# Mutating a nanobody against an ESAT-6-like protein

The starting design is a 115-residue nanobody that sits against the helices of an ESAT-6-like protein from Bacillota. All structures and binding outcomes here come from prediction, and none has been measured.

Target: MAEMQIQADPAKLRKIAGDVGSCHKNLLNNLQSSKSQVDSLKGVWTGEAATTFSSSFQKLLDKCDESLKTVAKLENALYESADSYERNEKAVQNEASKLPKLPNNMMR

Starting nanobody: QVQLVESGGGLVQAGGSLRLSCAASGFSIRVLPVAWYRQAPGKEREWVAAIDSDGGSTKYADSVKGRFTISRDNAKNTVYLQMNSLKPEDTAVYYCYVEILRDYWGQGTQVTVSA

Structure prediction before any mutation:
């Protein structure tokens, strides 16, 4: 991990993007389950306290939705960055093929 | 600027095939369940097919089973609906749907199946 911090690598970026996606999926599933449980309370809990709780919970869901959008945007940006690095590597390799071949002793 | 864009609709003869695409722009749908819905003229929007986040579990409405196939290509951030053996009854605007926590819908793509 530490030795990879100083190098861009499309495969590592996609792996990090996948980890972000897994966090997103887990958060979404937990919030959907909580929403379902809170919705089931509406069948058995009424009155002003129940109405106030439902309103407060909806505001929480709105804030959580904004955070999940941000995570989804981050995940996509990581994949797009990996694609961009991969395209740039191909362009550089194509230009390098027009030059004398260099020793390949630094790729271990 | 998050967006779902459907494409691939058009006019086709009965018995023909079309492939619809739902591409997400500005955000990832790779870990989200995705569904297709359709709305025929004068009817309510109805569910057609769904695919889970890993692509291993698919579900279909009875009216399209065996004819339609939903799939995903996470490298392209895209979900597809392959529609075979099309019937005039399949004529509708087809919508892509995801739920991040709120409902997200695409703009729709028209499919028209002529007799």
């Amino acid at each position: 991990m530490a030795e990879m911090q100083i190098q861009a690598d499309p495969a590592k970026l996609r792996k990090i993007a996948g980890d972000v996606g897994s966090c997103h999926k887990n958060l979404l599933n937990n919030l959907q389950s909580s929403k379902s449980q809170v919705d089931s309370l509406k069948g058995v809990w009424t009155g002003e306290a129940a109405t106030t709780f439902s309103s407060s919970f909806q505001k929480l869901l709105d804030k959580c939705d904004e955070s999940l959008k941000t995570v989804a945007k981050l995940e996509n940006a990581l994949y797009e960055s990996a694609d961009s690095y991969e395209r740039n590597e191909k362009a550089v390799q194509n230009e390098a093929s027009k030059l004398p071949k260099l020793p390949n002793n630094m790729m271990r | 600027q998050v967006q779902l864009v459907e494409s691939g609709g058009g006019l086709v003869q009965a018995g023909g095939s079309l492939r619809l695409s739902c591409a997400a722009s500005g955000f990832s749908i790779r870990v989200l369940p995705v569904a297709w819905y359709r709305q025929a003229p004068g009817k309510e929007r109805e569910w057609v097919a769904a695919i889970d986040s890993d692509g291993g579990s698919t579900k279909y409405a009875d009216s399209v089973k065996g004819r339609f196939t939903i799939s995903r290509d996470n490298a392209k951030n895209t979900v597809y609906l392959q529609m075979n053996s099309l019937k005039p009854e399949d004529t509708a605007v087809y919508y892509c749907y995801v739920e991040i926590l709120r409902d997200y819908w695409g703009q729709g793509t028209q499919v028209t199946v002529s007799a």

Residues are numbered sequentially along each chain, not by an antibody scheme. In the binder's CDR1 loop, Phe27, Ser28 and Arg30 lie along the target from Ala72 to Tyr79, while Val31 meets target Gly21, His24 and Lys25. Ser53 in CDR2 also reaches Lys25. In CDR3, Ile100, Leu101, Arg102 and Tyr104 cover target Leu31 and the stretch from Leu61 to Lys69.

Each candidate is built on and compared with the running best, initially this design.

## Arg30His

Problem: What happens when histidine replaces this CDR1 arginine?

Solution: Arg30His is predicted to weaken binding greatly. Arginine lies against target Tyr79, whereas the histidine candidate cannot be placed reliably. A long, cationic side chain can pair well with an aromatic ring, and the shorter, mostly neutral histidine may be a poor substitute.

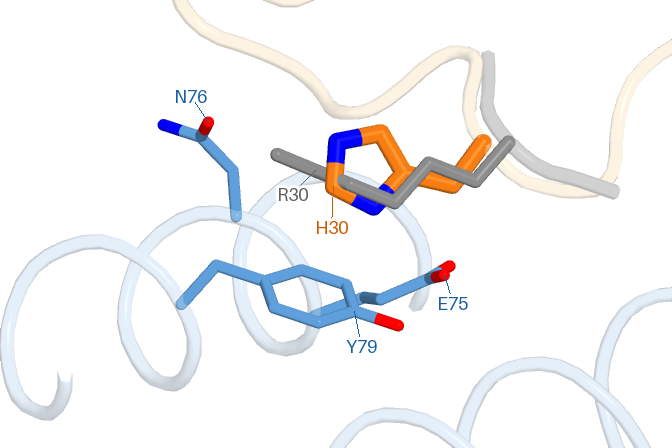
Arg30His, with the old side chain gray, the new one orange, and target Glu75, Asn76 and Tyr79 blue. Throughout, dashed lines are the polar contacts of just the one model drawn; the text counts only contacts that most of the models share.

## Arg30Leu

Problem: How does a hydrophobic leucine fare there?

Solution: Arg30Leu is computed to be strongly unfavorable. No dependable pose emerges, which suggests that nonpolar surface alone cannot replace arginine beside target Tyr79.

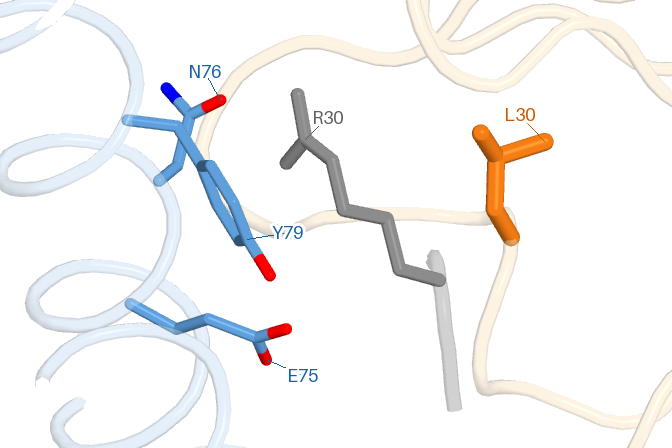
Arg30Leu laid onto the earlier pose, near target Glu75, Asn76 and Tyr79.

## Arg30Gln

Problem: What about glutamine, which is polar and flexible but uncharged?

Solution: Predicted affinity is far lower with Arg30Gln, and the binder's placement becomes uncertain. Glutamine can form hydrogen bonds, so arginine's reach or charge may be what is missing.

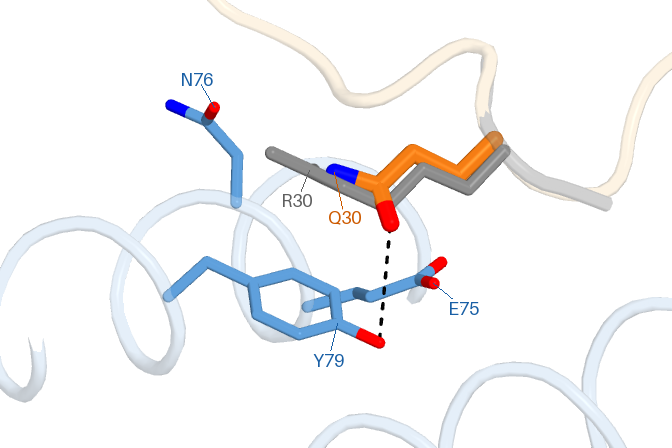
Arg30Gln with target Glu75, Asn76 and Tyr79.

## Leu101Arg

Problem: What follows when this CDR3 leucine becomes arginine?

Solution: Leu101Arg is predicted to destabilize the complex severely. Leucine nestles among target Leu31, Leu61, Cys64 and Asp65, with a backbone hydrogen bond to the last. Arginine yields no trustworthy pose, probably because this largely nonpolar patch accommodates a charge poorly despite the nearby aspartate.

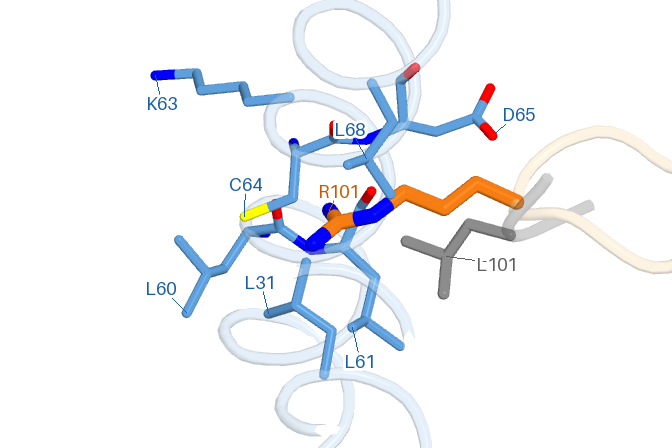
Leu101Arg laid onto the earlier pose, among target residues including Leu31, Leu61, Cys64 and Asp65.

## Gly26Tyr

Problem: How does CDR1 respond to tyrosine in place of glycine?

Solution: Gly26Tyr is predicted to strengthen binding, and this candidate becomes the running best. Both residues only graze target Lys73 and Asn76, so direct contacts do not explain the gain.

Elsewhere, binder Val2 and Phe27 gain contact with target Lys69, and binder Ile100 gains a backbone hydrogen bond to target Gln32, while binder Leu101 loses target Leu61. The nanobody may be settling a little differently.

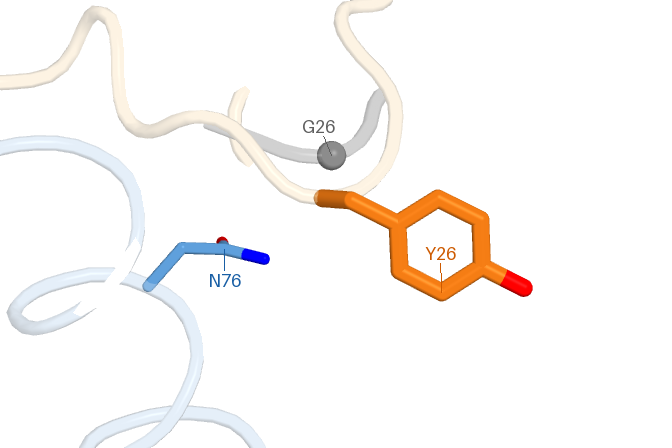
Gly26Tyr beside target Asn76.

## Arg30Gly

Problem: With Tyr26 in place, what does removing the side chain at position 30 do?

Solution: Arg30Gly is predicted to be very harmful. In the running best, arginine both touches target Tyr79 and hydrogen-bonds to target Asn76. Glycine gives no reliable pose, plausibly because it forfeits the side chain's contacts and loosens the loop.

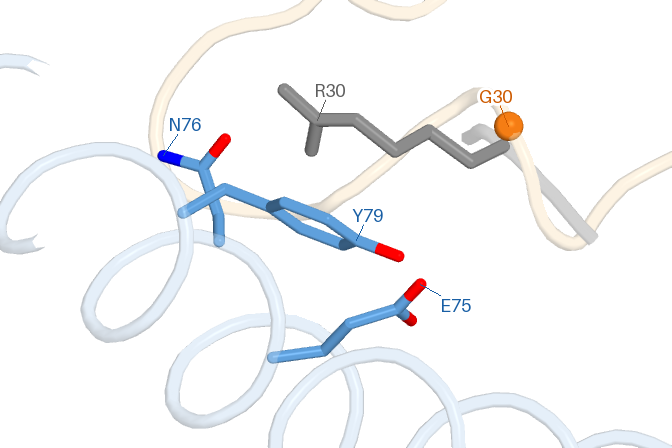
Arg30Gly laid onto the earlier pose, near target Glu75, Asn76 and Tyr79.

## Ser53Asp

Problem: What is the effect of a negative charge at this CDR2 position?

Solution: Ser53Asp is predicted to be harmless but no real improvement, so serine stays. A hydrogen bond to target Lys25 becomes a salt bridge with added packing. The cost of stripping water from the charges may cancel their attraction.

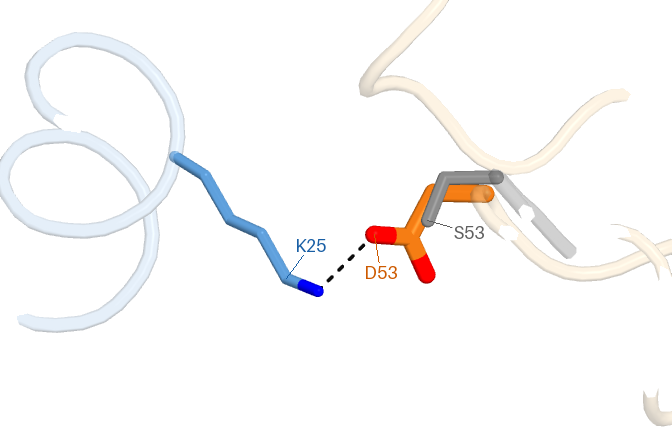
Ser53Asp beside target Lys25.

## Ser28Thr

Problem: Threonine adds one methyl group to this CDR1 serine. Does it matter?

Solution: Ser28Thr is predicted to weaken binding greatly. Serine fits against target Glu75 and Asn76, hydrogen-bonds to Glu75, and shares a backbone-to-backbone hydrogen bond with target Ala72. Threonine keeps the backbone bond and adds packing against Ala72, but loses the bond to Glu75. Its branch may turn the hydroxyl away from that partner.

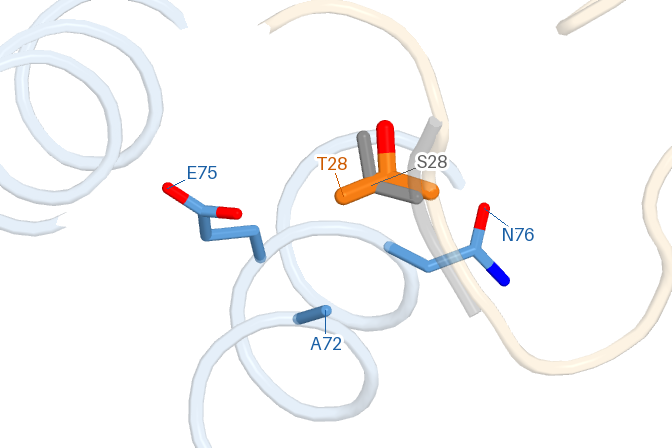
Ser28Thr with target Ala72, Glu75 and Asn76.

## Ser28Tyr

Problem: What if position 28 carries its hydroxyl on an aromatic ring?

Solution: Ser28Tyr is computed to be highly unfavorable, and no convincing pose replaces serine's bonds to target Ala72 and Glu75. Tyrosine is probably too large where the two backbones approach so closely.

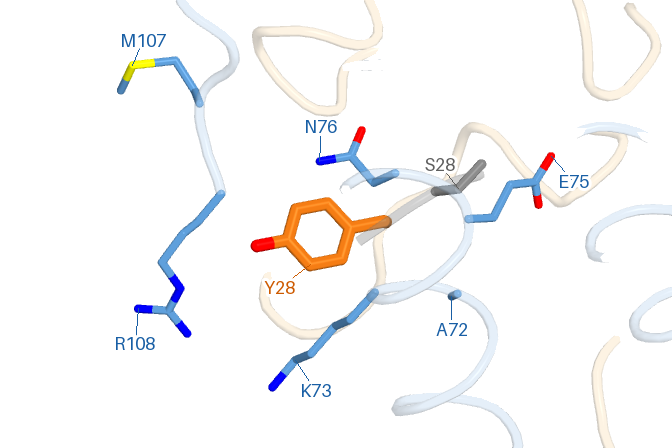
Ser28Tyr among target residues including Ala72, Lys73, Glu75 and Asn76.

## Ile100Leu

Problem: What comes of swapping this CDR3 isoleucine for its isomer?

Solution: Ile100Leu is predicted to stabilize the complex and is carried forward with Tyr26. The backbone hydrogen bond to target Gln32 persists, while packing shifts from target Leu68 to Leu28 and Lys69. Binder Leu101 trades target Leu28 for Leu61. Moving the branch outward may let the two neighbors share the hydrophobic surface better.

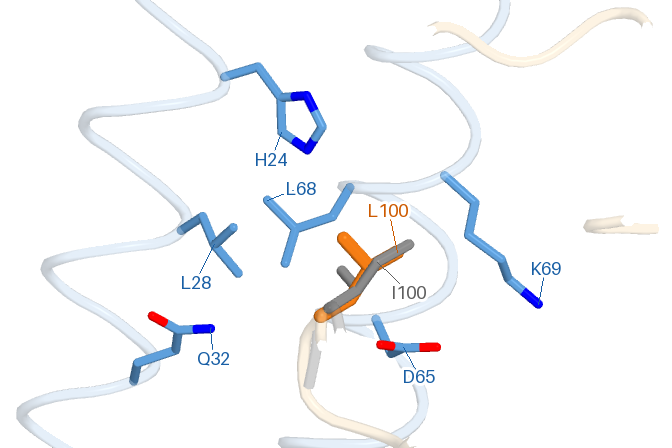
Ile100Leu among target residues including Leu28, Gln32, Leu68 and Lys69.

## Phe27Tyr

Problem: What does a hydroxyl on this CDR1 ring change?

Solution: Predicted affinity is lower with Phe27Tyr. The ring keeps target Lys69 and Ala72, adds contact with His24 and Leu68, and hydrogen-bonds to His24. However, binder Ser28 loses its hydrogen bonds to target Ala72 and Glu75, along with its packing against Glu75. The new contacts seem to come at the neighbor's expense.

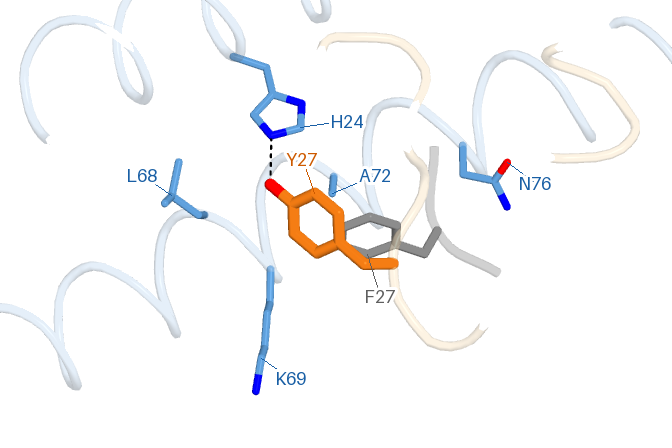
Phe27Tyr with target His24, Leu68, Lys69, Ala72 and Asn76.

## Phe27His

Problem: How does a smaller, more polar ring fare there?

Solution: Phe27His is predicted to destabilize the complex markedly. Histidine retains target Lys69 but exchanges Ala72 for Lys73. In CDR3, Leu100 loses contact with target Lys69, and Leu101 and Arg102 lose their backbone hydrogen bonds to target Asp65. Phenylalanine may therefore help seat both loops.

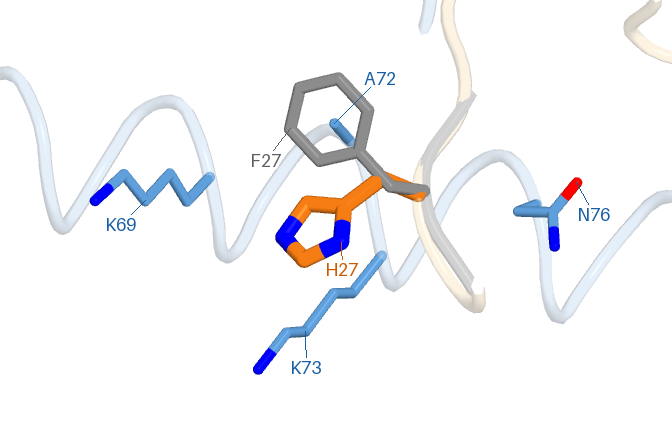
Phe27His with target Lys69, Ala72, Lys73 and Asn76.

## Asp103Glu

Problem: What results from lengthening this acidic CDR3 side chain by one carbon?

Solution: Asp103Glu is predicted to be helpful and joins Tyr26 and Leu100 in the running best. Neither residue makes lasting contact with the target, though binder Leu100 now reaches target Leu68. An indirect effect on loop shape is possible, but the contacts leave the cause open.

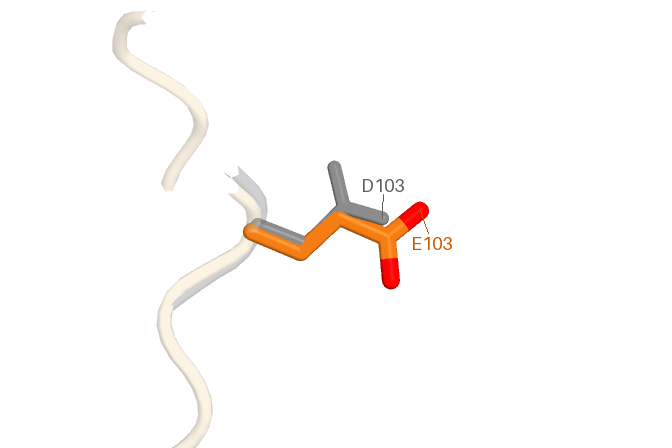
Asp103Glu, with no target residue close enough to draw.

## Ser28Tyr with Leu100 and Glu103

Problem: How does tyrosine at position 28 fare now that CDR3 has changed?

Solution: Ser28Tyr is again predicted to weaken binding greatly. Serine still bonds to target Ala72 and Glu75 in the running best, and the tyrosine candidate has no secure placement, consistent with the same lack of room.

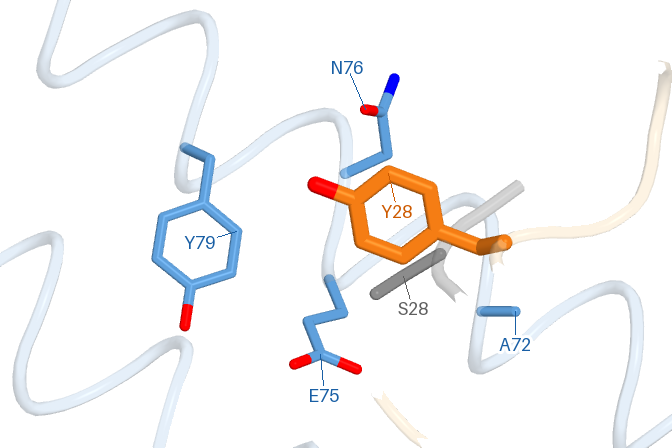
Ser28Tyr with target Ala72, Glu75, Asn76 and Tyr79.

## Ser28Thr with Leu100 and Glu103

Problem: And threonine, on this same background?

Solution: Ser28Thr is computed to be unfavorable, though by a smaller margin than before. It again keeps the backbone bond to target Ala72 and loses the hydrogen bond to Glu75. Binder Val31 also loses contact with target Lys25.

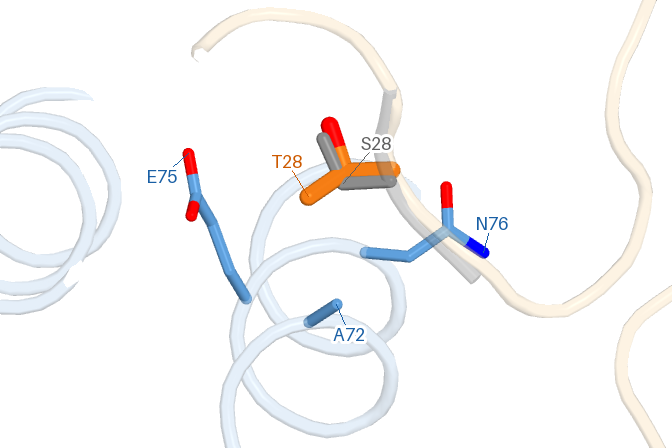
Ser28Thr beside target Ala72, Glu75 and Asn76.

## Ser28His

Problem: Histidine can also donate a hydrogen bond. What does it do at position 28?

Solution: Predicted affinity is far lower with Ser28His, and the pose is uncertain. As with tyrosine, a ring probably cannot fit where serine meets target Ala72 and Glu75.

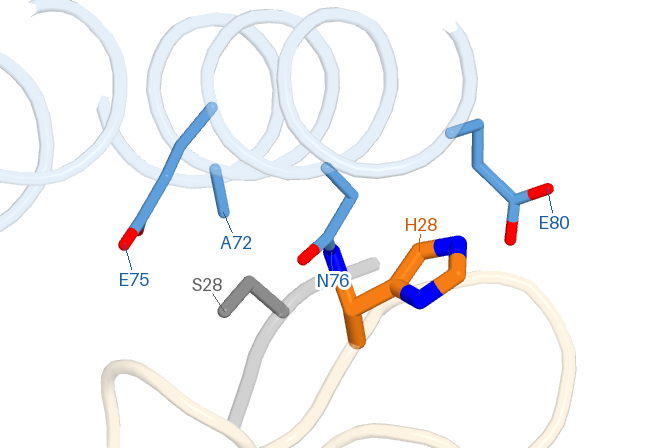
Ser28His with target Ala72, Glu75, Asn76 and Glu80.

## The design with Gly26Tyr, Ile100Leu and Asp103Glu

The best design overall carries these three mutations. Its predicted binding is far stronger than the starting design's, and its interface is modelled with confidence.

Final nanobody: QVQLVESGGGLVQAGGSLRLSCAASYFSIRVLPVAWYRQAPGKEREWVAAIDSDGGSTKYADSVKGRFTISRDNAKNTVYLQMNSLKPEDTAVYYCYVELLREYWGQGTQVTVSA

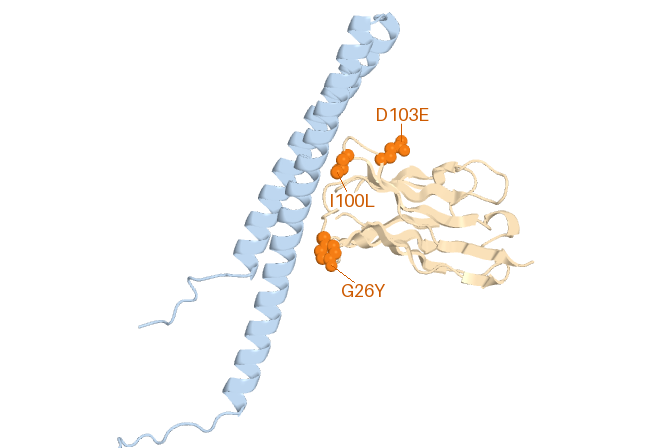
The final complex, with the target pale blue, the binder pale orange and the mutated side chains as orange spheres.

## What this target wants from a binder

In CDR1, the predictions favor phenylalanine at 27 against target Lys69 and Ala72, a small serine at 28 bonding to target Ala72 and Glu75, and arginine at 30 reaching target Asn76 and Tyr79. Tyrosine is preferred to glycine at 26. In CDR2, serine and aspartate at 53 suit target Lys25 about equally.

In CDR3, they favor leucines at 100 and 101 over the patch formed by target Leu28, Leu31, Leu61 and Leu68, with backbone hydrogen bonds to target Gln32 and Asp65. Binder Arg102 adds a salt bridge to target Glu66, and binder Tyr104 hydrogen-bonds to target Asp65 and Lys69. Glutamate is preferred to aspartate at 103, apparently for indirect reasons.

The predictions argue against enlarging Ser28, replacing Arg30, making the ring at 27 more polar, or putting arginine at 101. Extra contacts are not favored when they cost the hydrogen bonds that position 28 already makes.